Side-chain changes in a nanobody against a Gordonia SnoaL-like protein

The target was a SnoaL-like domain-containing protein from Gordonia, possibly a single domain of it. Its site combined helices, strands and loops, with aromatic and aliphatic side chains alongside polar and charged ones.

Target sequence: MSSPASTTLVDSFYAAYNEHAAAVAAGLYAADGLHRDLASGVTASGRDEIARSLAGFVSRMGNARWAVTELLGRDDRFAVHYELTGEWALRDGDVCPVRLPGIHVFILGDGMIRETMDFWSSAEFVRQIGGV

Starting nanobody sequence: QVQLVETGGGLVQPGGSLKLSCAASGSSLILYDVGWYRQAPGKQRELVATMDVLGRSKSEDSVKGRFTISRDNAKNTVYLQMNSLKPEDTAVYYCNADHLLYPGVQYWGQGTQVTVSS

All structures and binding outcomes described here were predicted by computer, and none was measured. Residues are numbered sequentially along each chain, without an antibody numbering scheme.

In the starting binder, Leu31 of CDR1 lay against the target's Trp120 and Phe125, and Leu54 of CDR2 against its Ile129 and Gly130. CDR3, from His99 to Pro103, covered a surface that included target Phe57, Arg60 and Trp88. Each design was built from and compared with the current lead, initially this nanobody.

The first design combined Asp33Asn, Leu101Met and Tyr102Phe, and was predicted to leave the stability of the complex about unchanged. Asn33 in CDR1 gave up a salt bridge to target Arg91. Met101 kept the leucine's contacts with target Phe57, Trp88, Trp120 and Phe125. Phe102, lacking a hydroxyl, lost the hydrogen bond to target Asp37 but still lay against Val42, Ser53 and Phe57. Hydrophobic packing may have mattered more than these polar links. The changes were not kept.

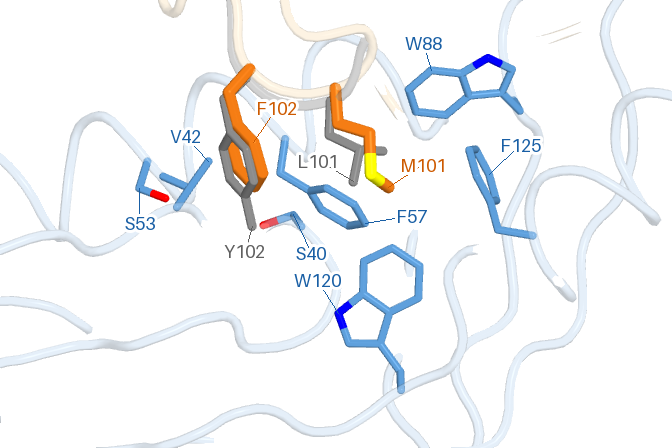
Leu101Met and Tyr102Phe near target Val42, Phe57, Trp88 and Trp120, with old side chains gray, new ones orange and target residues blue. Throughout, dashed lines are the polar contacts of just the one model drawn; some don't hold up in repeat predictions, and the text doesn't count them.

With Leu31Pro and Leu100Phe, the nanobody was expected to bind more loosely. Leu31 had touched target Ser40, Trp120, Ser122 and Phe125, whereas proline reached only Ser122. Phe100 stayed on target Trp88 and added Phe125, Val126 and Ile129, but lost the backbone hydrogen bond to Arg60. Other binder contacts shifted too, suggesting a rearranged interface whose new packing did not repay its losses.

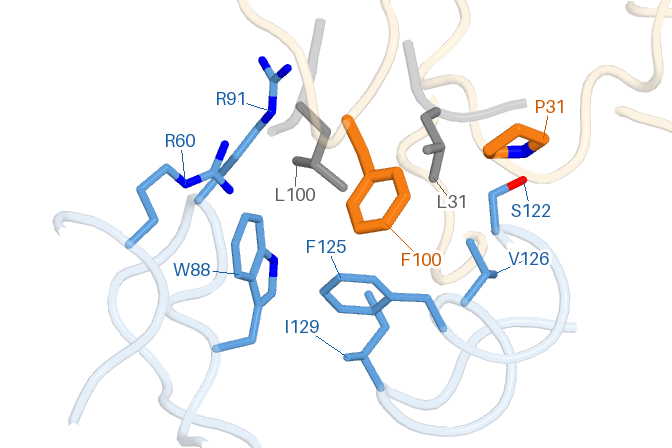
Leu100Phe and Leu31Pro with target Arg60, Trp88, Ser122 and Phe125.

Tyr32Ile diminished predicted affinity relative to the current lead. Neither residue at this CDR1 position held a consistent contact with the target, so the contacts did not explain the result. The tyrosine may have supported the shape of its loop.

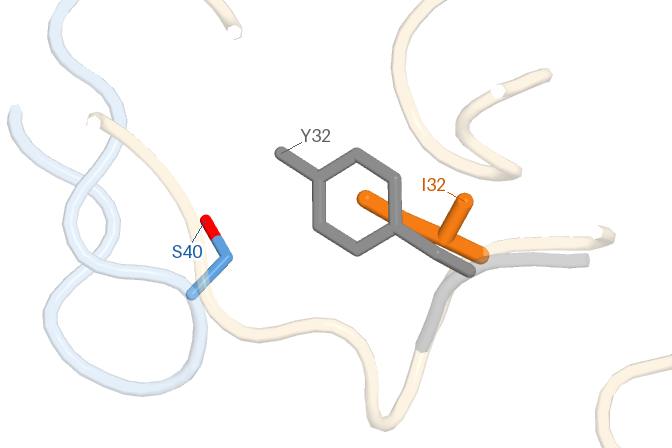
Tyr32Ile near target Ser40.

The design carrying Leu31Ser and Pro103Gln was computed to bind far less strongly. It could not be placed reliably on the target, leaving its contacts unknown. A small, polar serine would offer little to target Trp120 and Phe125, and glutamine would remove the rigid proline ring that had rested on target Gly56 and Arg60. Either change could have been responsible.

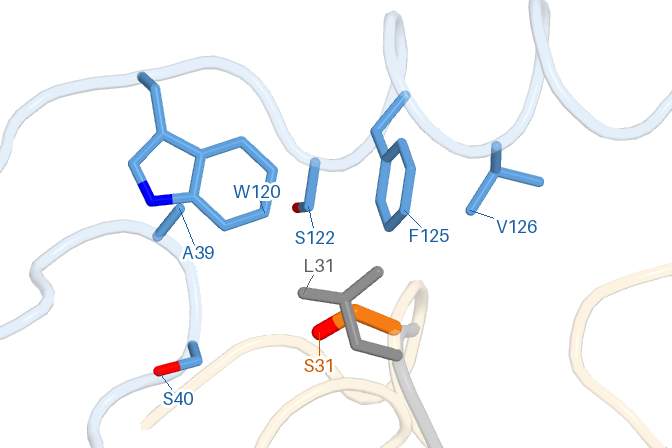
Leu31Ser with target Ser40, Trp120, Ser122 and Phe125.

With Leu31Trp and Leu54Ser, the binder's modelled grip was much worse, and no dependable arrangement of the complex emerged. Tryptophan may have been too large for the leucine's space beside target Trp120, while serine may have sacrificed hydrophobic contact with target Ile129. The two effects could not be separated.

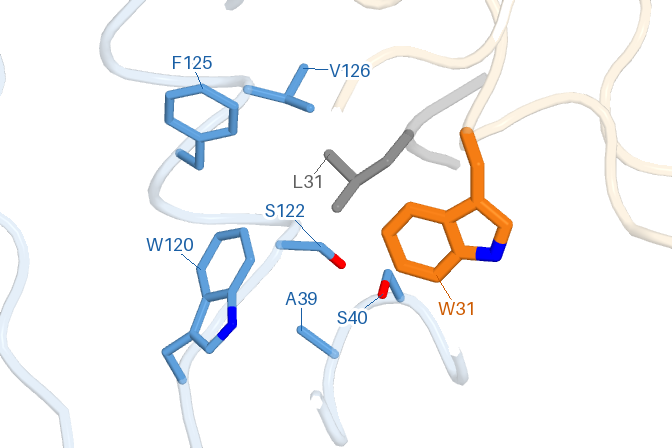
Leu31Trp with target Ser40, Trp120, Phe125 and Val126.

Leu100Phe alone was predicted to destabilize the complex greatly. Leu100 had leaned on target Trp88 while its backbone hydrogen-bonded to Arg60, but the variant's position on the target was uncertain. A rigid aromatic ring probably fitted poorly here. Why the penalty had been smaller alongside Leu31Pro was unclear.

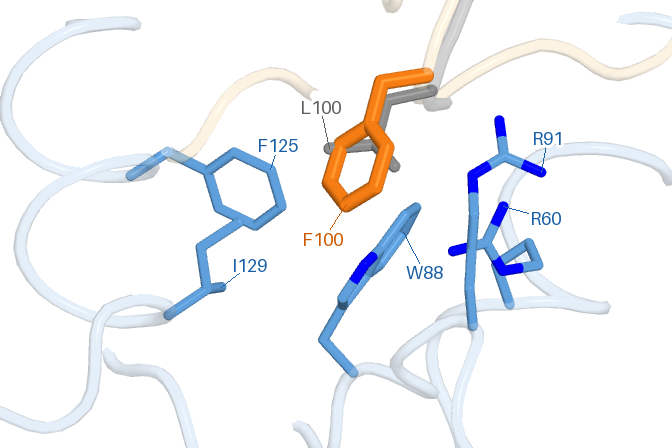
Leu100Phe with target Arg60, Trp88, Phe125 and Ile129.

Pairing Ser27Lys with Leu100Phe gave much looser predicted binding, again without a trustworthy placement. Ser27 in CDR1 had only grazed target Ser40 and Gly41. Because Leu100Phe had caused a large loss by itself, the result showed only that lysine did not rescue it.

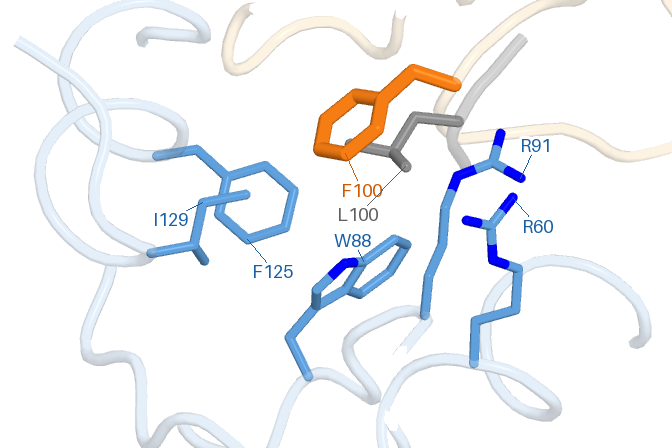
Leu100Phe, from the design with Ser27Lys, near target Arg60, Trp88 and Arg91.

After Leu54Met, computed affinity fell far below that of the current lead. Leucine had rested on target Ile129 and Gly130, whereas methionine lay against Gly130 and Gly131. The flexible, unbranched chain apparently traded a hydrophobic partner for a glycine, which has no side chain to bury.

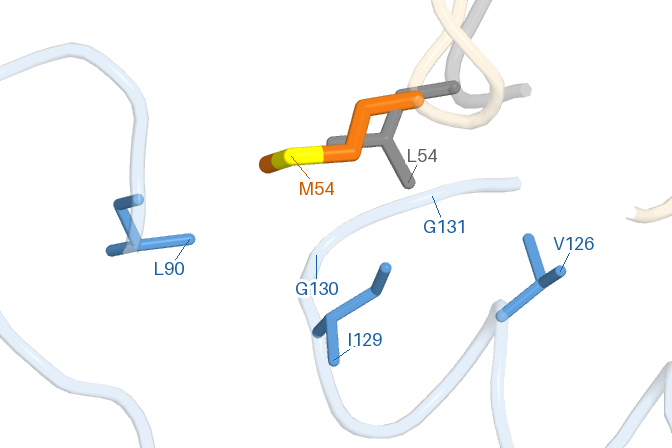
Leu54Met with target Ile129, Gly130 and Gly131.

The Leu54Val design was expected to bind about as strongly as the current lead. Although shorter, valine preserved the contacts with target Ile129 and Gly130. Set beside the methionine result, this suggested that a branched side chain against Ile129 mattered more than length. The starting nanobody remained the lead.

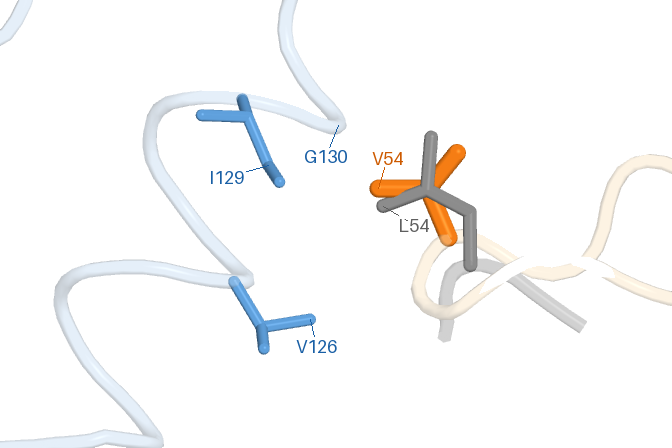
Leu54Val with target Val126, Ile129 and Gly130.

With Arg56Asn and Lys58Asp in CDR2, the binder was predicted to grip the target better. Arg56 had merely brushed target Asp92, and Lys58 had no lasting contact, nor did either replacement. Elsewhere, binder Tyr102 gained contact with target Ser40. Direct contacts did little to explain the gain, though removing two positive charges and adding a negative one may have suited the region around target Arg91. This design became the current lead.

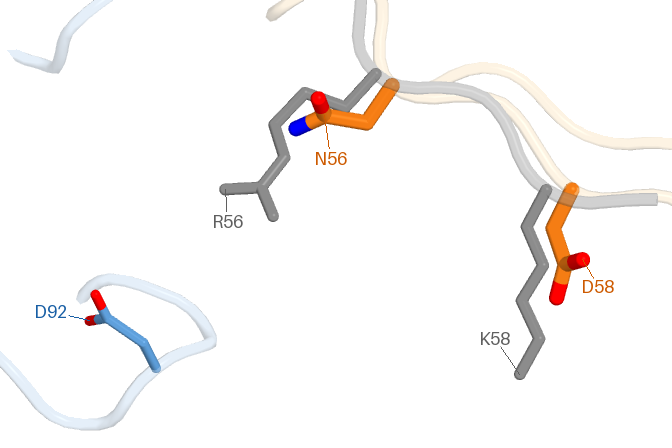
Arg56Asn and Lys58Asp near target Asp92.

Together, Asp33Glu, Leu54Ile and Leu100Trp strongly destabilized the modelled complex. Asp33 no longer engaged the target steadily in the current lead, and the longer glutamate restored the salt bridge to target Arg91. Ile54 added target Gly131 to the leucine's contacts. Trp100 kept the links to target Arg60 and Trp88 but exchanged Phe125 for Ile129. These contacts did not account for so large a loss, although the phenylalanine results made the bulky tryptophan a plausible cause.

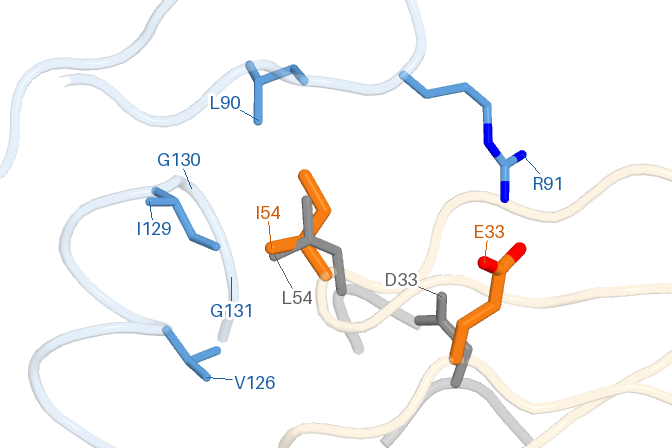
Leu54Ile and Asp33Glu with target Arg91, Ile129, Gly130 and Gly131.

Leu54Thr with Pro103Trp was computed to bind far more loosely. Threonine, shaped like valine but more polar, still touched target Ile129 and Gly130. Trp103 lost the proline's hold on target Gly56 and Arg60, and neighboring binder Tyr102 came away from target Phe57. This pointed to a disturbed CDR3, without excluding a cost from threonine.

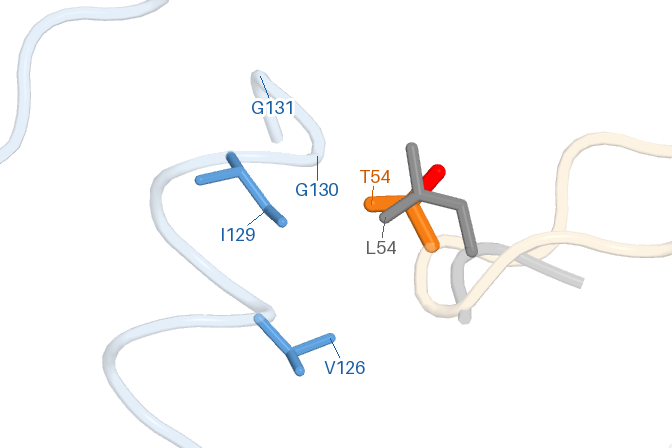
Leu54Thr with target Val126, Ile129, Gly130 and Gly131.

For Leu54Trp with Leu100Tyr, predicted affinity was sharply diminished, and no reliable binding geometry was found. Large aromatics had replaced the leucine against target Ile129 and the leucine against target Trp88 and Phe125. Crowding at either place was possible, and would fit the other aromatic changes at binder position 100.

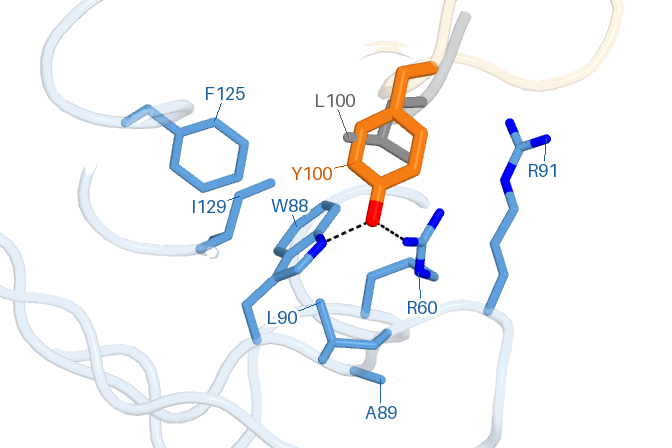
Leu100Tyr with target Arg60, Trp88, Phe125 and Ile129.

The Leu100Ile design was predicted to bind more strongly than the current lead. Isoleucine retained the backbone hydrogen bond to target Arg60 and the packing against Trp88, while the Phe125 contact dropped away, so the contacts alone did not explain the improvement. Branching nearer the backbone may have steadied the loop without adding bulk. The change was carried forward.

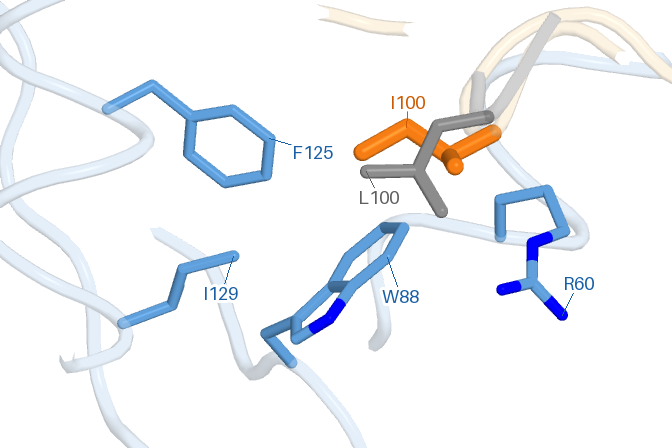
Leu100Ile with target Arg60, Trp88, Phe125 and Ile129.

With Ser57Thr, the expected grip was about the same. Both serine and threonine at this CDR2 position only skimmed target Arg91, so the extra methyl group seemingly found little to touch. The current lead stayed as it was.

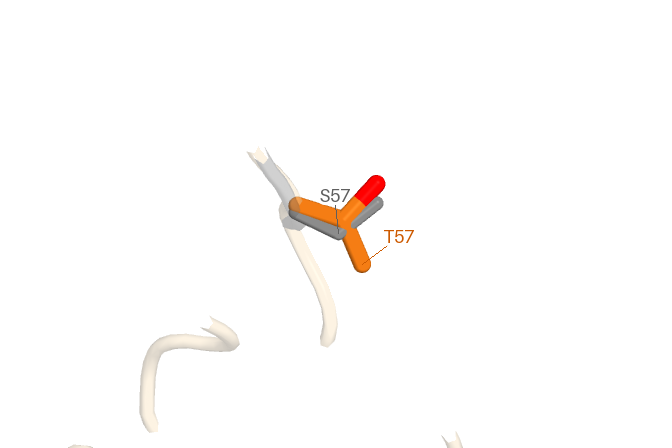
Ser57Thr, with no target residue close enough to be drawn.

Combining Asp33Thr, Leu54Ile and Ser57Thr was predicted to stabilize the complex. Ile54 held target Ile129 and Gly130 and also reached Gly131, which methionine had reached only while losing Ile129. Position 33 had no persistent contact before or after, and Thr57 remained marginal to target Arg91. The wider packing was a possible reason for the gain, but neither Leu54Ile nor Asp33Thr was tested alone. All three changes entered the current lead.

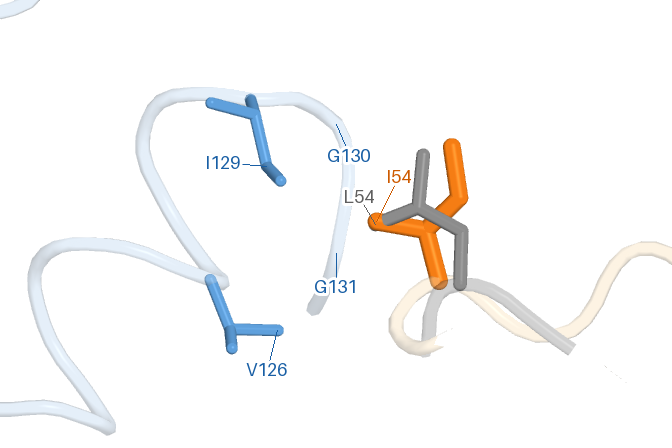
Leu54Ile with target Val126, Ile129, Gly130 and Gly131.

Pro103Tyr made modelled binding much looser. Tyrosine still lay on target Gly56 and Arg60, and binder His99 gained contact with target Ser40, but binder Tyr102 lost target Phe57, as it had in the design containing Pro103Trp. Proline restricts the backbone, and probably helped to position its neighbor.

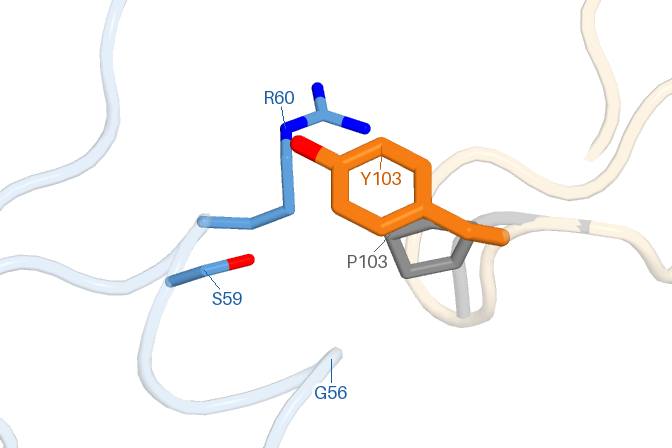
Pro103Tyr with target Gly56, Ser59 and Arg60.

The design with Leu31Ile and Tyr32Leu was expected to bind less strongly. Ile31 kept target Ser122 and Phe125 but lost Ser40 and Trp120, and Leu32 lacked the tyrosine's faint contact with Ser40. Binder Ile30 also left target Ser122, while binder Val53 and His99 picked up target Val126 and Ser40, respectively. Leucine's longer reach may have mattered at position 31, but replacing Tyr32 had been costly before, so either change could have contributed.

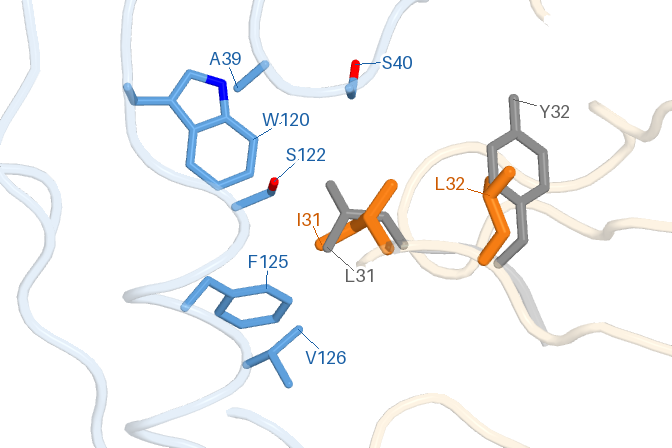
Leu31Ile and Tyr32Leu with target Ser40, Trp120, Ser122 and Phe125.

The best design overall carried Asp33Thr, Leu54Ile, Arg56Asn, Ser57Thr, Lys58Asp and Leu100Ile, and its predicted binding was far better than that of the starting nanobody.

Final sequence: QVQLVETGGGLVQPGGSLKLSCAASGSSLILYTVGWYRQAPGKQRELVATMDVIGNTDSEDSVKGRFTISRDNAKNTVYLQMNSLKPEDTAVYYCNADHILYPGVQYWGQGTQVTVSS

In its confidently modelled interface, binder Asn56 lay against target Arg91 and Asp58 formed a salt bridge with it, contacts absent when those changes first appeared. Binder Ile100 also touched target Phe125.

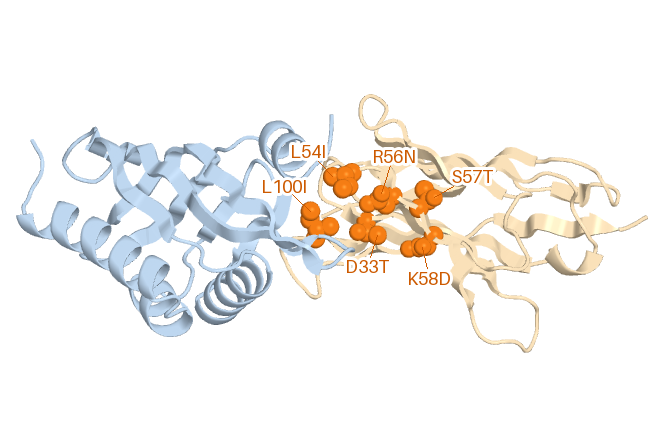
The whole final complex, with the target pale blue, the binder pale orange and side chains that differ from the start as orange spheres.

Against this target, the predictions favored a closely fitted hydrophobic interface. Binder Leu31, Ile100 and Leu101 covered the target's aromatic patch of Phe57, Trp88, Trp120 and Phe125, with binder Ile30 alongside. Position 100 did best as isoleucine, its backbone bonded to target Arg60, and position 54 suited a branched aliphatic residue touching target Ile129. The better designs kept an aromatic ring at 102 against target Phe57, proline at 103 and tyrosine at 32. A less positive CDR2 was favored near target Arg91, while the salt bridge from position 33 appeared dispensable.

The predictions argued against aromatics at 100, methionine at 54 and replacement of Pro103 or Tyr32. Replacing Leu31 also fared poorly, though it was only tried in combination. Overall, they favored modest changes of shape and charge that preserved the existing packing over larger side chains that reached new partners.